The target is a protein containing a polymerase/histidinol phosphatase N-terminal domain, from Actinomycetes. Its binding site is assembled from loops, helices and a few strand positions. Arginines and lysines are plentiful there, interspersed with acidic, histidine and aromatic side chains.

Target sequence: MPAQKIDLHTHSSYSDGTDTIEEMLQKAQDAGLTKMALTDHDTYEGWQEFSALGPKYGIDVLCGTEVSTKLDGHSVHMLAYGYQPGGELDAIFARACDSRRTRGQRMVEKLSVDYPITWEDVIAQTAGETTTIGRPHIADALVATGKFADRKAAFNGPLSPQSPYYASYWAPTPVDAIKAINASGGLAVIAHAFSITRRTSPSDEDIAAMVEAGLAGMERDHRDHLPEQRAHVDRLAKECGLFVTGSSDYHGLGKPNLLGENTTSIEVWEEICSRVSVITLK

The starting design is a helical minibinder of 89 residues: MIFDLIKKGGKLTKDDRYELYEILASFSDSQLDEFIDELSKNPEALGVFFQILIDFMAVLFSEFGDDPEDFEMRRVLARVLRGLVRKMR

Predicted structure:
């Protein structure tokens, strides 16, 4: 077998990466990748294009998603490889999408306790276009109450991310996400669980609960895991019977991360592909 | 109003960056195309805006967490950067 270079964690313009699928595949080919997974945030919209174009660049491709989860108010990302679309994950993505769509209304509901503002006041700030209602429209409505001198005063006050009026997006727990991934025929792999760039990390007890829910693997080799964090992953994976992966977490211009800077073994690639319901879409 | 933020260049405050994000996030596809077309009439301003976005993306990845609000900010900026790159070809 020729040498295999495998990167299982990448983002395209279908989420927060700057490269189209084709641009990313070209760069992956130039970097010598032979196998690659697409793992855009909370979507599988890129799967059809990724499946269709992979062979053109001589790259075996695996469809996946990086699922957003929350544990005790802190983000935990869960890689979902090879699940069947149309199942329980669709409900999770739909709820997350709906929470983004309703965010403005939820903020105005909170604000209305202390300020004379309604959702109708916010809608009146639009030019009649079908646009996403955001904090700029809420700020204009707050200024119209006479309580704030300008948008800046509203943004520094009630619309600050630190204010009690700020609305966040909904996300499932890691355990619920793992169950939904498994029910959809996919494999769940926790992404960069102990990243040095995060304020908090899951405890060993949290990882054990994820294993009970059906966690299959852990991302070990990632640029935000120093040797100490990689050793921690190795100990947990051995104790819990989990496989480990390595990857770039590539985002194009968005991050300095380079395709193939960390890789996954062929044995782990083959294990994942043998266990998932969907490798590519037809 | 967005052009006033662009004029600040490297003098953007934290509040200015939040305002910039909120404006960009509120754009429809047609509003983004119109903004980029208008911006492209001034190559110096276009270059300044491109650099502001690159610097802002770097700050977002280094200073903000990985929850859905933070990656939504990155998603918005990535969409804008993609649009700029297409126009600069």
């Amino acid at each position: 077998m020729p040498a295999q270079k495998i990167d299982l964690h990448t983002h395209s313009s279908y989420s927060d990466g700057t490269d189209t699928i084709e641009e990313m595949l070209q760069k992956a080919q130039d970097a010598g990748l032979t196998k690659m997974a697409l793992t855009d945030h909370d979507t599988y919209e890129g799967w059809q294009e990724f499946s269709a174009l992979g062979p053109k660049y001589g790259i075996d491709v695996l469809c996946g998603t990086e699922v957003s989860t929350k544990l005790d108010g802190h983000s935990v990302h869960m890689l979902a490889y090879g699940y069947q679309p149309g199942g329980e994950l669709d409900a999770i993505f739909a709820r997350a999408c709906d929470s983004r769509r309703t965010r403005g209304q939820r903020m105005v509901e909170k604000l209305s306790v202390d300020y004379p503002i309604t959702w109708e006041d916010v809608i009146a700030q639009t030019a009649g276009e079908t646009t996403t209602i955001g904090r700029p429209h809420i700020a204009d409505a707050l200024v119209a109450t006479g309580k704030f001198a300008d948008r800046k005063a509203a943004f520094n006050g009630p619309l600050s991310p630190q204010s009690p009026y700020y609305a966040s997006y909904w996300a499932p727990t890691p355990v619920d996400a793992i169950k939904a991934i498994n029910a959809s025929g996919g494999l769940a792999v926790i992404a960069h669980a102990f990243s040095i760039t995060r304020r908090t990390s899951p405890s060993d007890e949290d990882i054990a609960a994820m294993v009970e829910a059906g966690l299959a693997g852990m991302e070990r080799d990632h640029r935000d895991h120093l040797p100490e964090q990689r050793a921690h992953v190795d100990r947990l994976a051995k104790e819990c019977g989990l496989f480990v992966t390595g990857s770039s977490d590539y985002h194009g211009l968005g991050k300095p991360n380079l395709l193939g800077e960390n890789t996954t073994s062929i044995e782990v690639w083959e294990e994942i592909c043998s266990r998932v319901s969907v490798i590519t879409l037809k | 109003m967005i052009f006033d933020l662009i004029k600040k260049g490297g003098k953007l405050t934290k509040d200015d960056r939040y305002e910039l994000y909120e404006i960009l996030a509120s754009f429809s596809d047609s509003q983004l195309d119109e903004f980029i077309d208008e911006l492209s009439k001034n190559p110096e301003a276009l270059g300044v805006f491109f650099q502001i976005l690159i610097d802002f993306m770097a700050v977002l990845f280094s200073e903000f967490g990985d929850d859905p609000e933070d990656f939504e900010m990155r998603r918005v900026l990535a969409r804008v950067l993609r649009g700029l790159v297409r126009k600069m070809r």

All structures and changes in binding described here come from computation, and none has been checked by experiment. Each variant makes one or more swaps in the incumbent, the best binder so far, and is compared with it.

## Variant 1: positions 22, 72 and 78

The first variant has lysine in place of Glu22, isoleucine in place of Glu72 and arginine in place of Ala78. In the starting binder, Glu22 on helix 2 forms a salt bridge with target Arg135, hydrogen-bonds to its backbone and rests against target Pro136. On helix 5, Glu72 lies against target Arg100, and Ala78 against target Asp16.

Predicted binding is weaker, and no reliable bound structure emerges. Removing two acids beside target arginines is a plausible cause, although the three swaps cannot be judged separately.

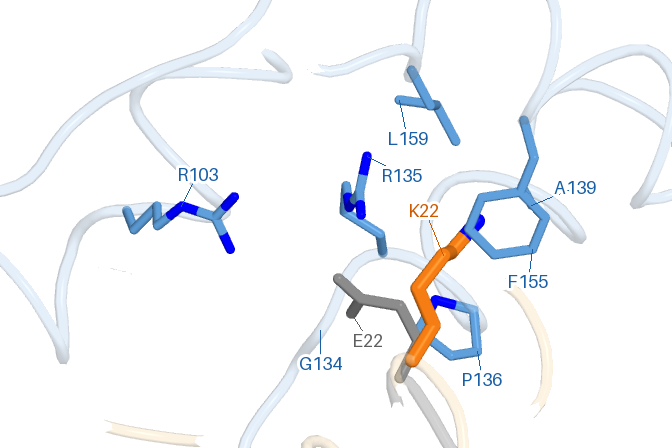
Lysine (orange) in place of Glu22 (gray), overlaid on the earlier pose, with target residues including Arg135 and Pro136 in blue. Dashes in these pictures mark polar contacts in a single prediction; the discussion ignores those that don't recur across predictions.

## Variant 2: position 74

Here helix 5 carries histidine in place of Arg74, whose side chain makes a salt bridge with target Asp16.

The swap weakens predicted binding and leaves the binder's placement uncertain. Histidine is shorter than arginine and mostly uncharged at neutral pH, so it probably cannot maintain the ion pair.

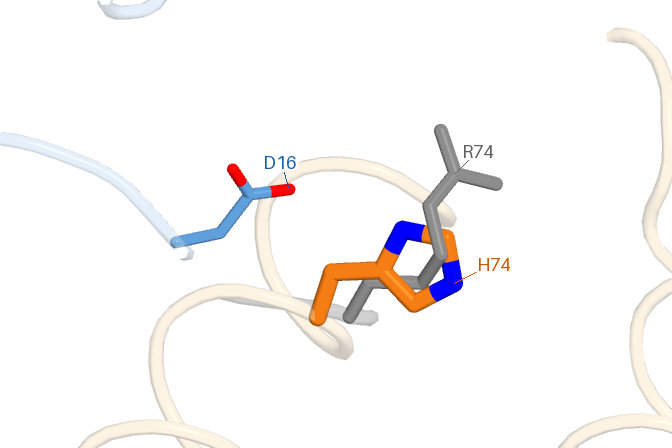
Histidine in place of Arg74, beside target Asp16.

## Variant 3: positions 61, 69 and 72

This variant combines serine in place of Phe61, lysine in place of Glu69 and glutamine in place of Glu72. Phe61, on helix 4, rests on the target loop bearing His251, Gly254 and Lys255. Glu69, on helix 5, touches target Ser168 and Tyr169 and hydrogen-bonds to the latter's backbone, while Glu72 meets target Arg100.

Binding is predicted to be weaker, with no dependable pose to inspect. The loss of aromatic packing could be responsible, as could a more positive helix facing a basic surface.

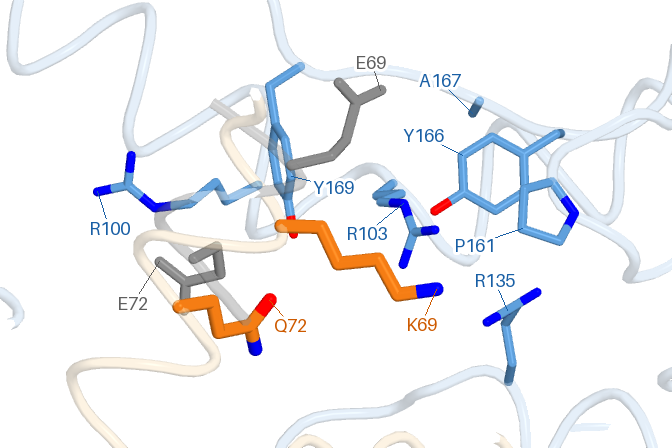
Lysine in place of Glu69 and glutamine in place of Glu72, overlaid on the earlier pose near target Arg100, Arg103 and Tyr169.

## Variant 4: positions 23, 25 and 31

Helix 2 takes threonine in place of Ile23 and tyrosine in place of Ala25, and helix 3 takes arginine in place of Gln31. The original residues only graze the target: Ile23 at its Pro136 and Arg151, Ala25 at its Thr132, and Gln31 at its Glu129 and Thr131.

The result is weaker predicted binding and an unresolved pose. Such light contacts do not explain the loss.

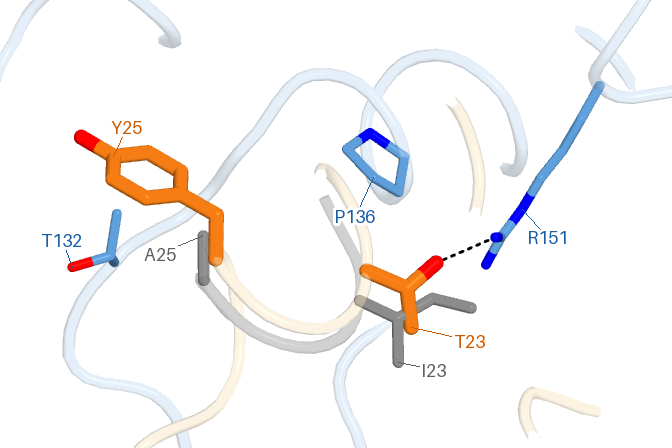
Threonine in place of Ile23 and tyrosine in place of Ala25, with target Thr132, Pro136 and Arg151.

## Variant 5: positions 61, 69 and 82

The swaps are tyrosine in place of Phe61, histidine in place of Glu69 and lysine in place of Arg82. Phe61 sits on the target's His251 loop and Glu69 beside target Tyr169. Arg82, farther along helix 5, touches target Thr20 and pairs with target Glu23.

Predicted binding is about the same, so the starting design remains the incumbent. Tyr61 lies against target Thr197 and Lys255, and His69 hydrogen-bonds to target Arg100 and the backbone of target Trp170. Lys82 keeps the salt bridge. Elsewhere, binder Ser28 and Ser30 gain hydrogen bonds to target Glu129, while binder Asp66 loses those to target Ser75 and His77. The gains and losses may simply cancel.

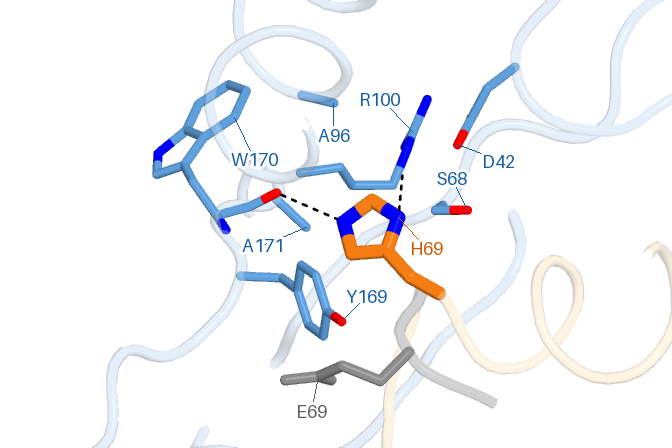
Histidine in place of Glu69, with target Arg100, Tyr169 and Trp170.

## Variant 6: position 22

The only swap is methionine in place of Glu22, the binder's partner for target Arg135.

Predicted binding weakens, and the complex cannot be modelled with confidence. Methionine is flexible and similar in length to glutamate, but it has no carboxylate. It probably gives up the salt bridge and hydrogen bond without enough new packing in return.

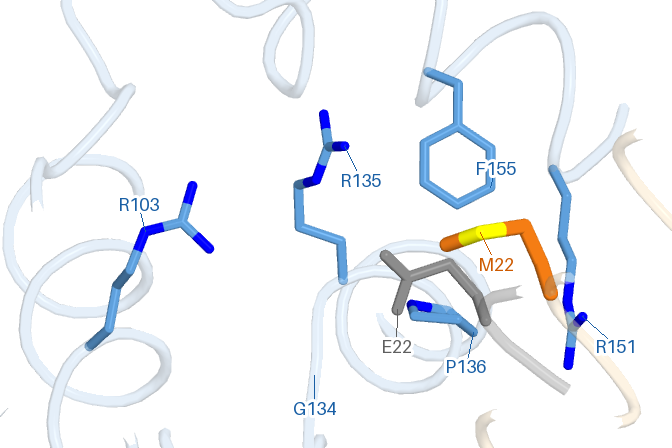
Methionine in place of Glu22, near target Arg135, Pro136 and Phe155.

## Variant 7: position 82

Lysine in place of Arg82 now appears alone, at the position that contacts target Thr20 and Glu23.

This variant has weaker predicted binding and no well-defined pose. Since the charge is unchanged, arginine's reach or its broad hydrogen-bonding group may matter. The same swap is tolerated in variant 5, which suggests that the accompanying swaps compensate for it there.

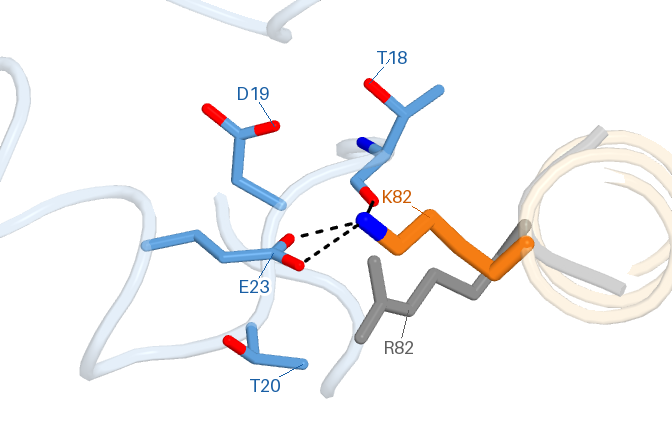
Lysine in place of Arg82, with target Thr18, Thr20 and Glu23.

## Variant 8: position 22

This variant puts tryptophan in place of Glu22, the acid lying against target Arg135 and Pro136.

Little changes in predicted binding, and the swap is not carried forward. The binder shifts, with Trp22 settling against target Pro136, His137 and Arg151. Binder Glu69 takes over the salt bridge to target Arg135, and binder Tyr18 reaches target Phe155, while binder Asp66 lets go of target His77. The broad indole ring and the rearranged contacts appear to make up for the missing glutamate.

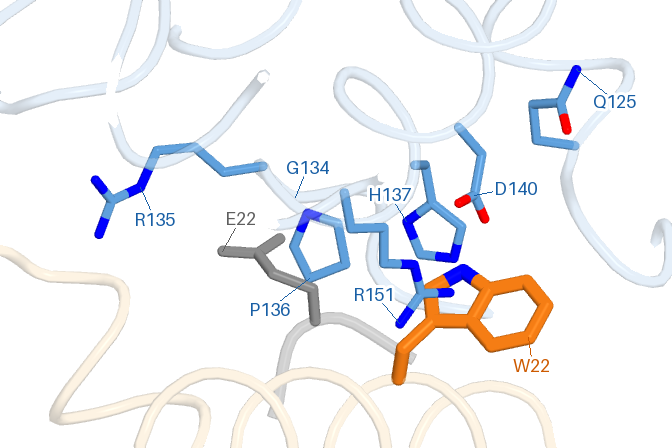
Tryptophan in place of Glu22, with target Pro136, His137 and Arg151.

## Variant 9: positions 15, 22 and 82

Three swaps come together: tyrosine in place of Asp15, serine in place of Glu22 and glutamine in place of Arg82. Asp15, on helix 2, just brushes target Asn156. The other two form salt bridges with target Arg135 and Glu23, respectively.

Weaker binding is predicted, without a trustworthy pose. Losing both ion pairs is a likely explanation, though the share of each swap is unknown.

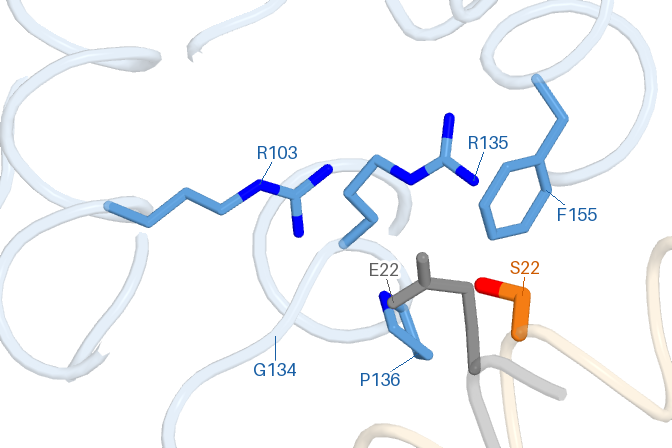
Serine in place of Glu22, overlaid on the earlier pose beside target Arg135 and Pro136.

## Variant 10: position 22

Next comes tyrosine in place of Glu22, again replacing the carboxylate that engages target Arg135.

Predicted binding is weaker, and the new contacts cannot be established. An aromatic ring is apparently not enough here. Tyrosine may be unable to support the shifted arrangement seen with the larger tryptophan.

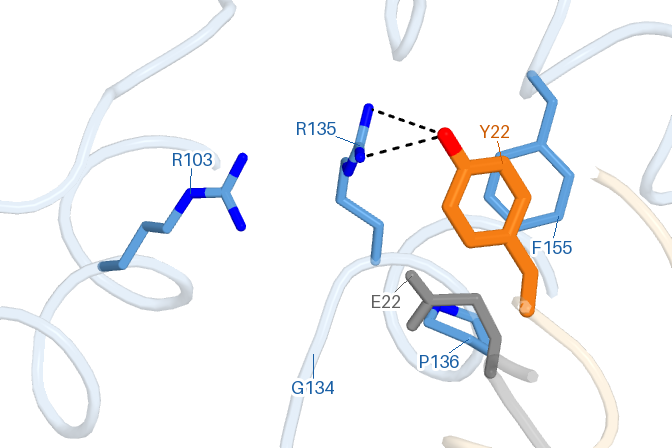
Tyrosine in place of Glu22, near target Arg135, Pro136 and Phe155.

## Variant 11: position 71

Helix 5 receives leucine in place of Phe71, whose ring lies against target His41 and Ser68.

Predicted binding is far stronger, and this variant becomes the incumbent. Leu71 keeps the contact with target His41 and meets target Asp16 instead of Ser68. A smaller, branched side chain may fit this polar patch more easily than a rigid ring. The gain comes even though binder Met1 leaves target Arg151 and binder Asp66 loses its backbone hydrogen bonds to target Ser75 and His77.

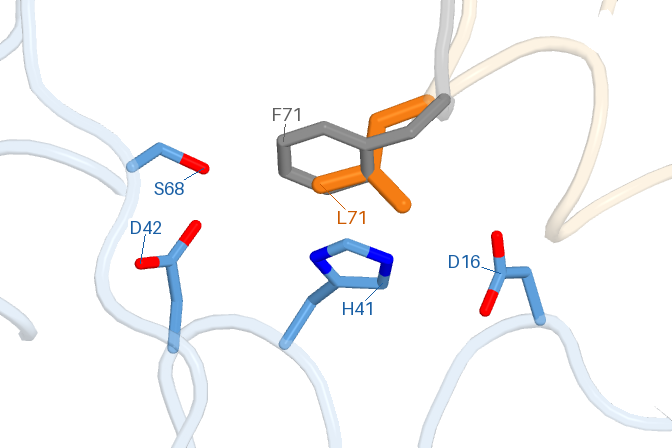
Leucine in place of Phe71, with target Asp16, His41, Asp42 and Ser68.

## Variant 12: position 49

With Leu71 retained, helix 4 takes leucine in place of Phe49, a residue with no persistent target contact.

Predicted binding is essentially unchanged, and the incumbent stands. Leu49 likewise makes no lasting contact, which probably explains the small effect. Elsewhere, binder Ser26 picks up target Thr130, and binder Glu69 loses its packing against target Tyr169.

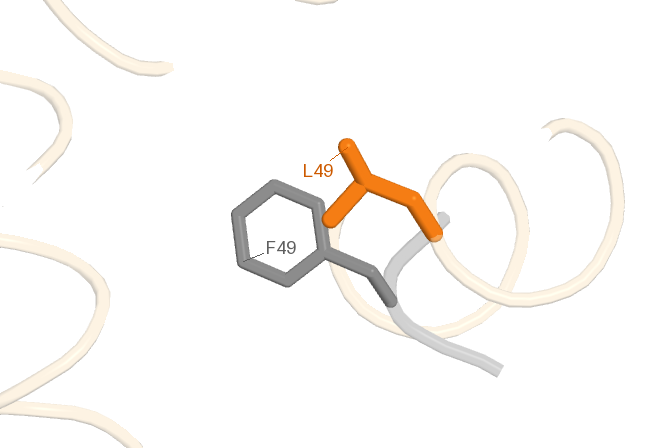
Leucine in place of Phe49, with no target residue near enough to show.

## Variant 13: position 69

The swap is arginine in place of Glu69. In the incumbent, this glutamate hydrogen-bonds to target Tyr166 and lies against both that residue and target Tyr169.

Binding is predicted to be far weaker, and no credible pose is found. The swap probably disrupts the hydrogen bond and brings positive charge near target Arg103 and Arg135. That reading fits the loss with lysine in variant 3 and the tolerance of histidine in variant 5, although both include other swaps.

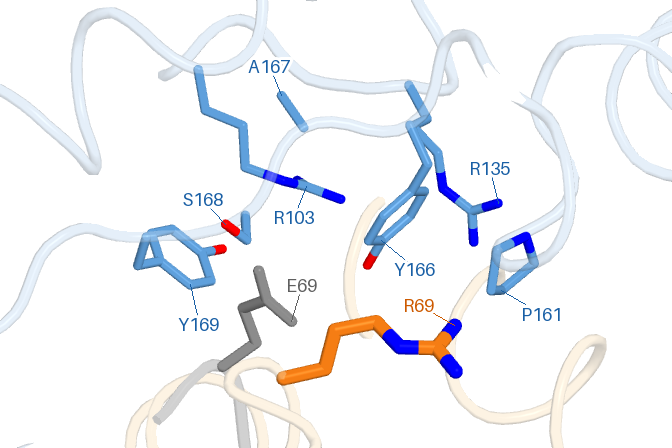
Arginine in place of Glu69, among target Arg103, Arg135, Tyr166 and Tyr169.

## Variant 14: positions 31, 61 and 78

This variant has histidine in place of Gln31, tryptophan in place of Phe61 and asparagine in place of Ala78. Gln31 has no stable target partner in the incumbent. Phe61 covers target His251, Gly254 and Lys255, and Ala78 abuts target Asp16.

Together the swaps make predicted binding much weaker and the pose unreliable. Larger side chains at two packed positions may crowd the interface, but no single swap can be blamed.

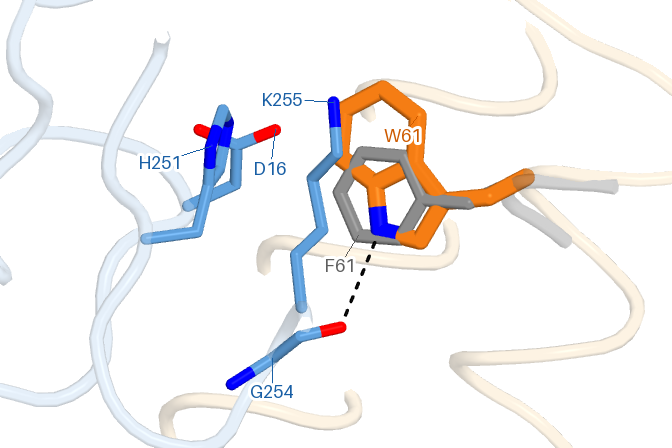
Tryptophan in place of Phe61, with target His251, Gly254 and Lys255.

## Variant 15: positions 18, 68 and 83

The binder takes arginine in place of Tyr18, methionine in place of Pro68 and tyrosine in place of Gly83. In the incumbent, Tyr18 on helix 2 leans on target Arg135. On helix 5, Pro68 touches target Tyr169, and Gly83 makes no consistent contact.

Far stronger predicted binding makes this the new incumbent. Met68 spans target Ser68 and Tyr169, while Arg18 touches target Pro161 despite lying near the like charge of target Arg135. Tyr83 has no steady partner. Binder Gln31 gains a hydrogen bond to target Glu129, and binder Glu63 meets target Arg198 and hydrogen-bonds to the backbone of target Arg199. Methionine's reach may improve packing, and replacing glycine may steady the helix, but none of the swaps is tested alone.

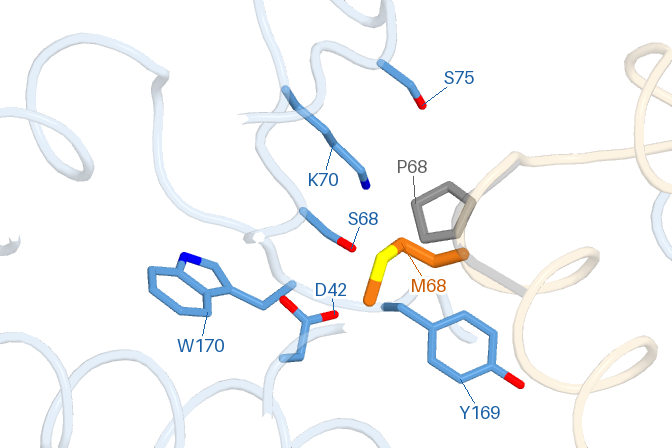
Methionine in place of Pro68, with target Ser68, Lys70 and Tyr169.

## What the target wants from a binder

The best design overall is variant 15, which carries Arg18, Met68, Leu71 and Tyr83 and has far stronger predicted binding than the starting design.

Its sequence: MIFDLIKKGGKLTKDDRRELYEILASFSDSQLDEFIDELSKNPEALGVFFQILIDFMAVLFSEFGDDMEDLEMRRVLARVLRYLVRKMR

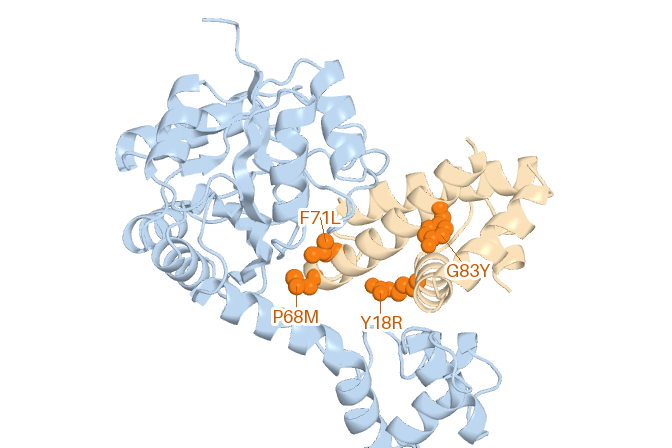
The whole final complex, with the target in pale blue, the binder in pale orange and the changed side chains as orange spheres.

The predictions favor acidic side chains facing the target's arginines. In the final model, binder Glu22 pairs with target Arg135, Glu69 with target Arg103, Glu72 with target Arg100, and Glu63 and Asp67 with target Arg198. The charges are reversed at the site's acidic residues, where binder Arg74 pairs with target Asp16 and binder Arg89 with target Glu23. Arginine is also preferred at binder position 82, which ends up against target Ser13 and Thr18.

For packing, the clearest preference is leucine over phenylalanine at binder position 71, beside target His41. Binder Met68, Phe61 and the small Ala78 also appear to suit their surroundings, though the evidence for them comes only from combined swaps.

The predictions disfavor arginine at binder position 69 most clearly, along with histidine at 74, lysine alone at 82, and methionine or tyrosine at 22. Of the replacements tried for binder Glu22, only tryptophan preserves predicted binding, and it does so in a shifted pose.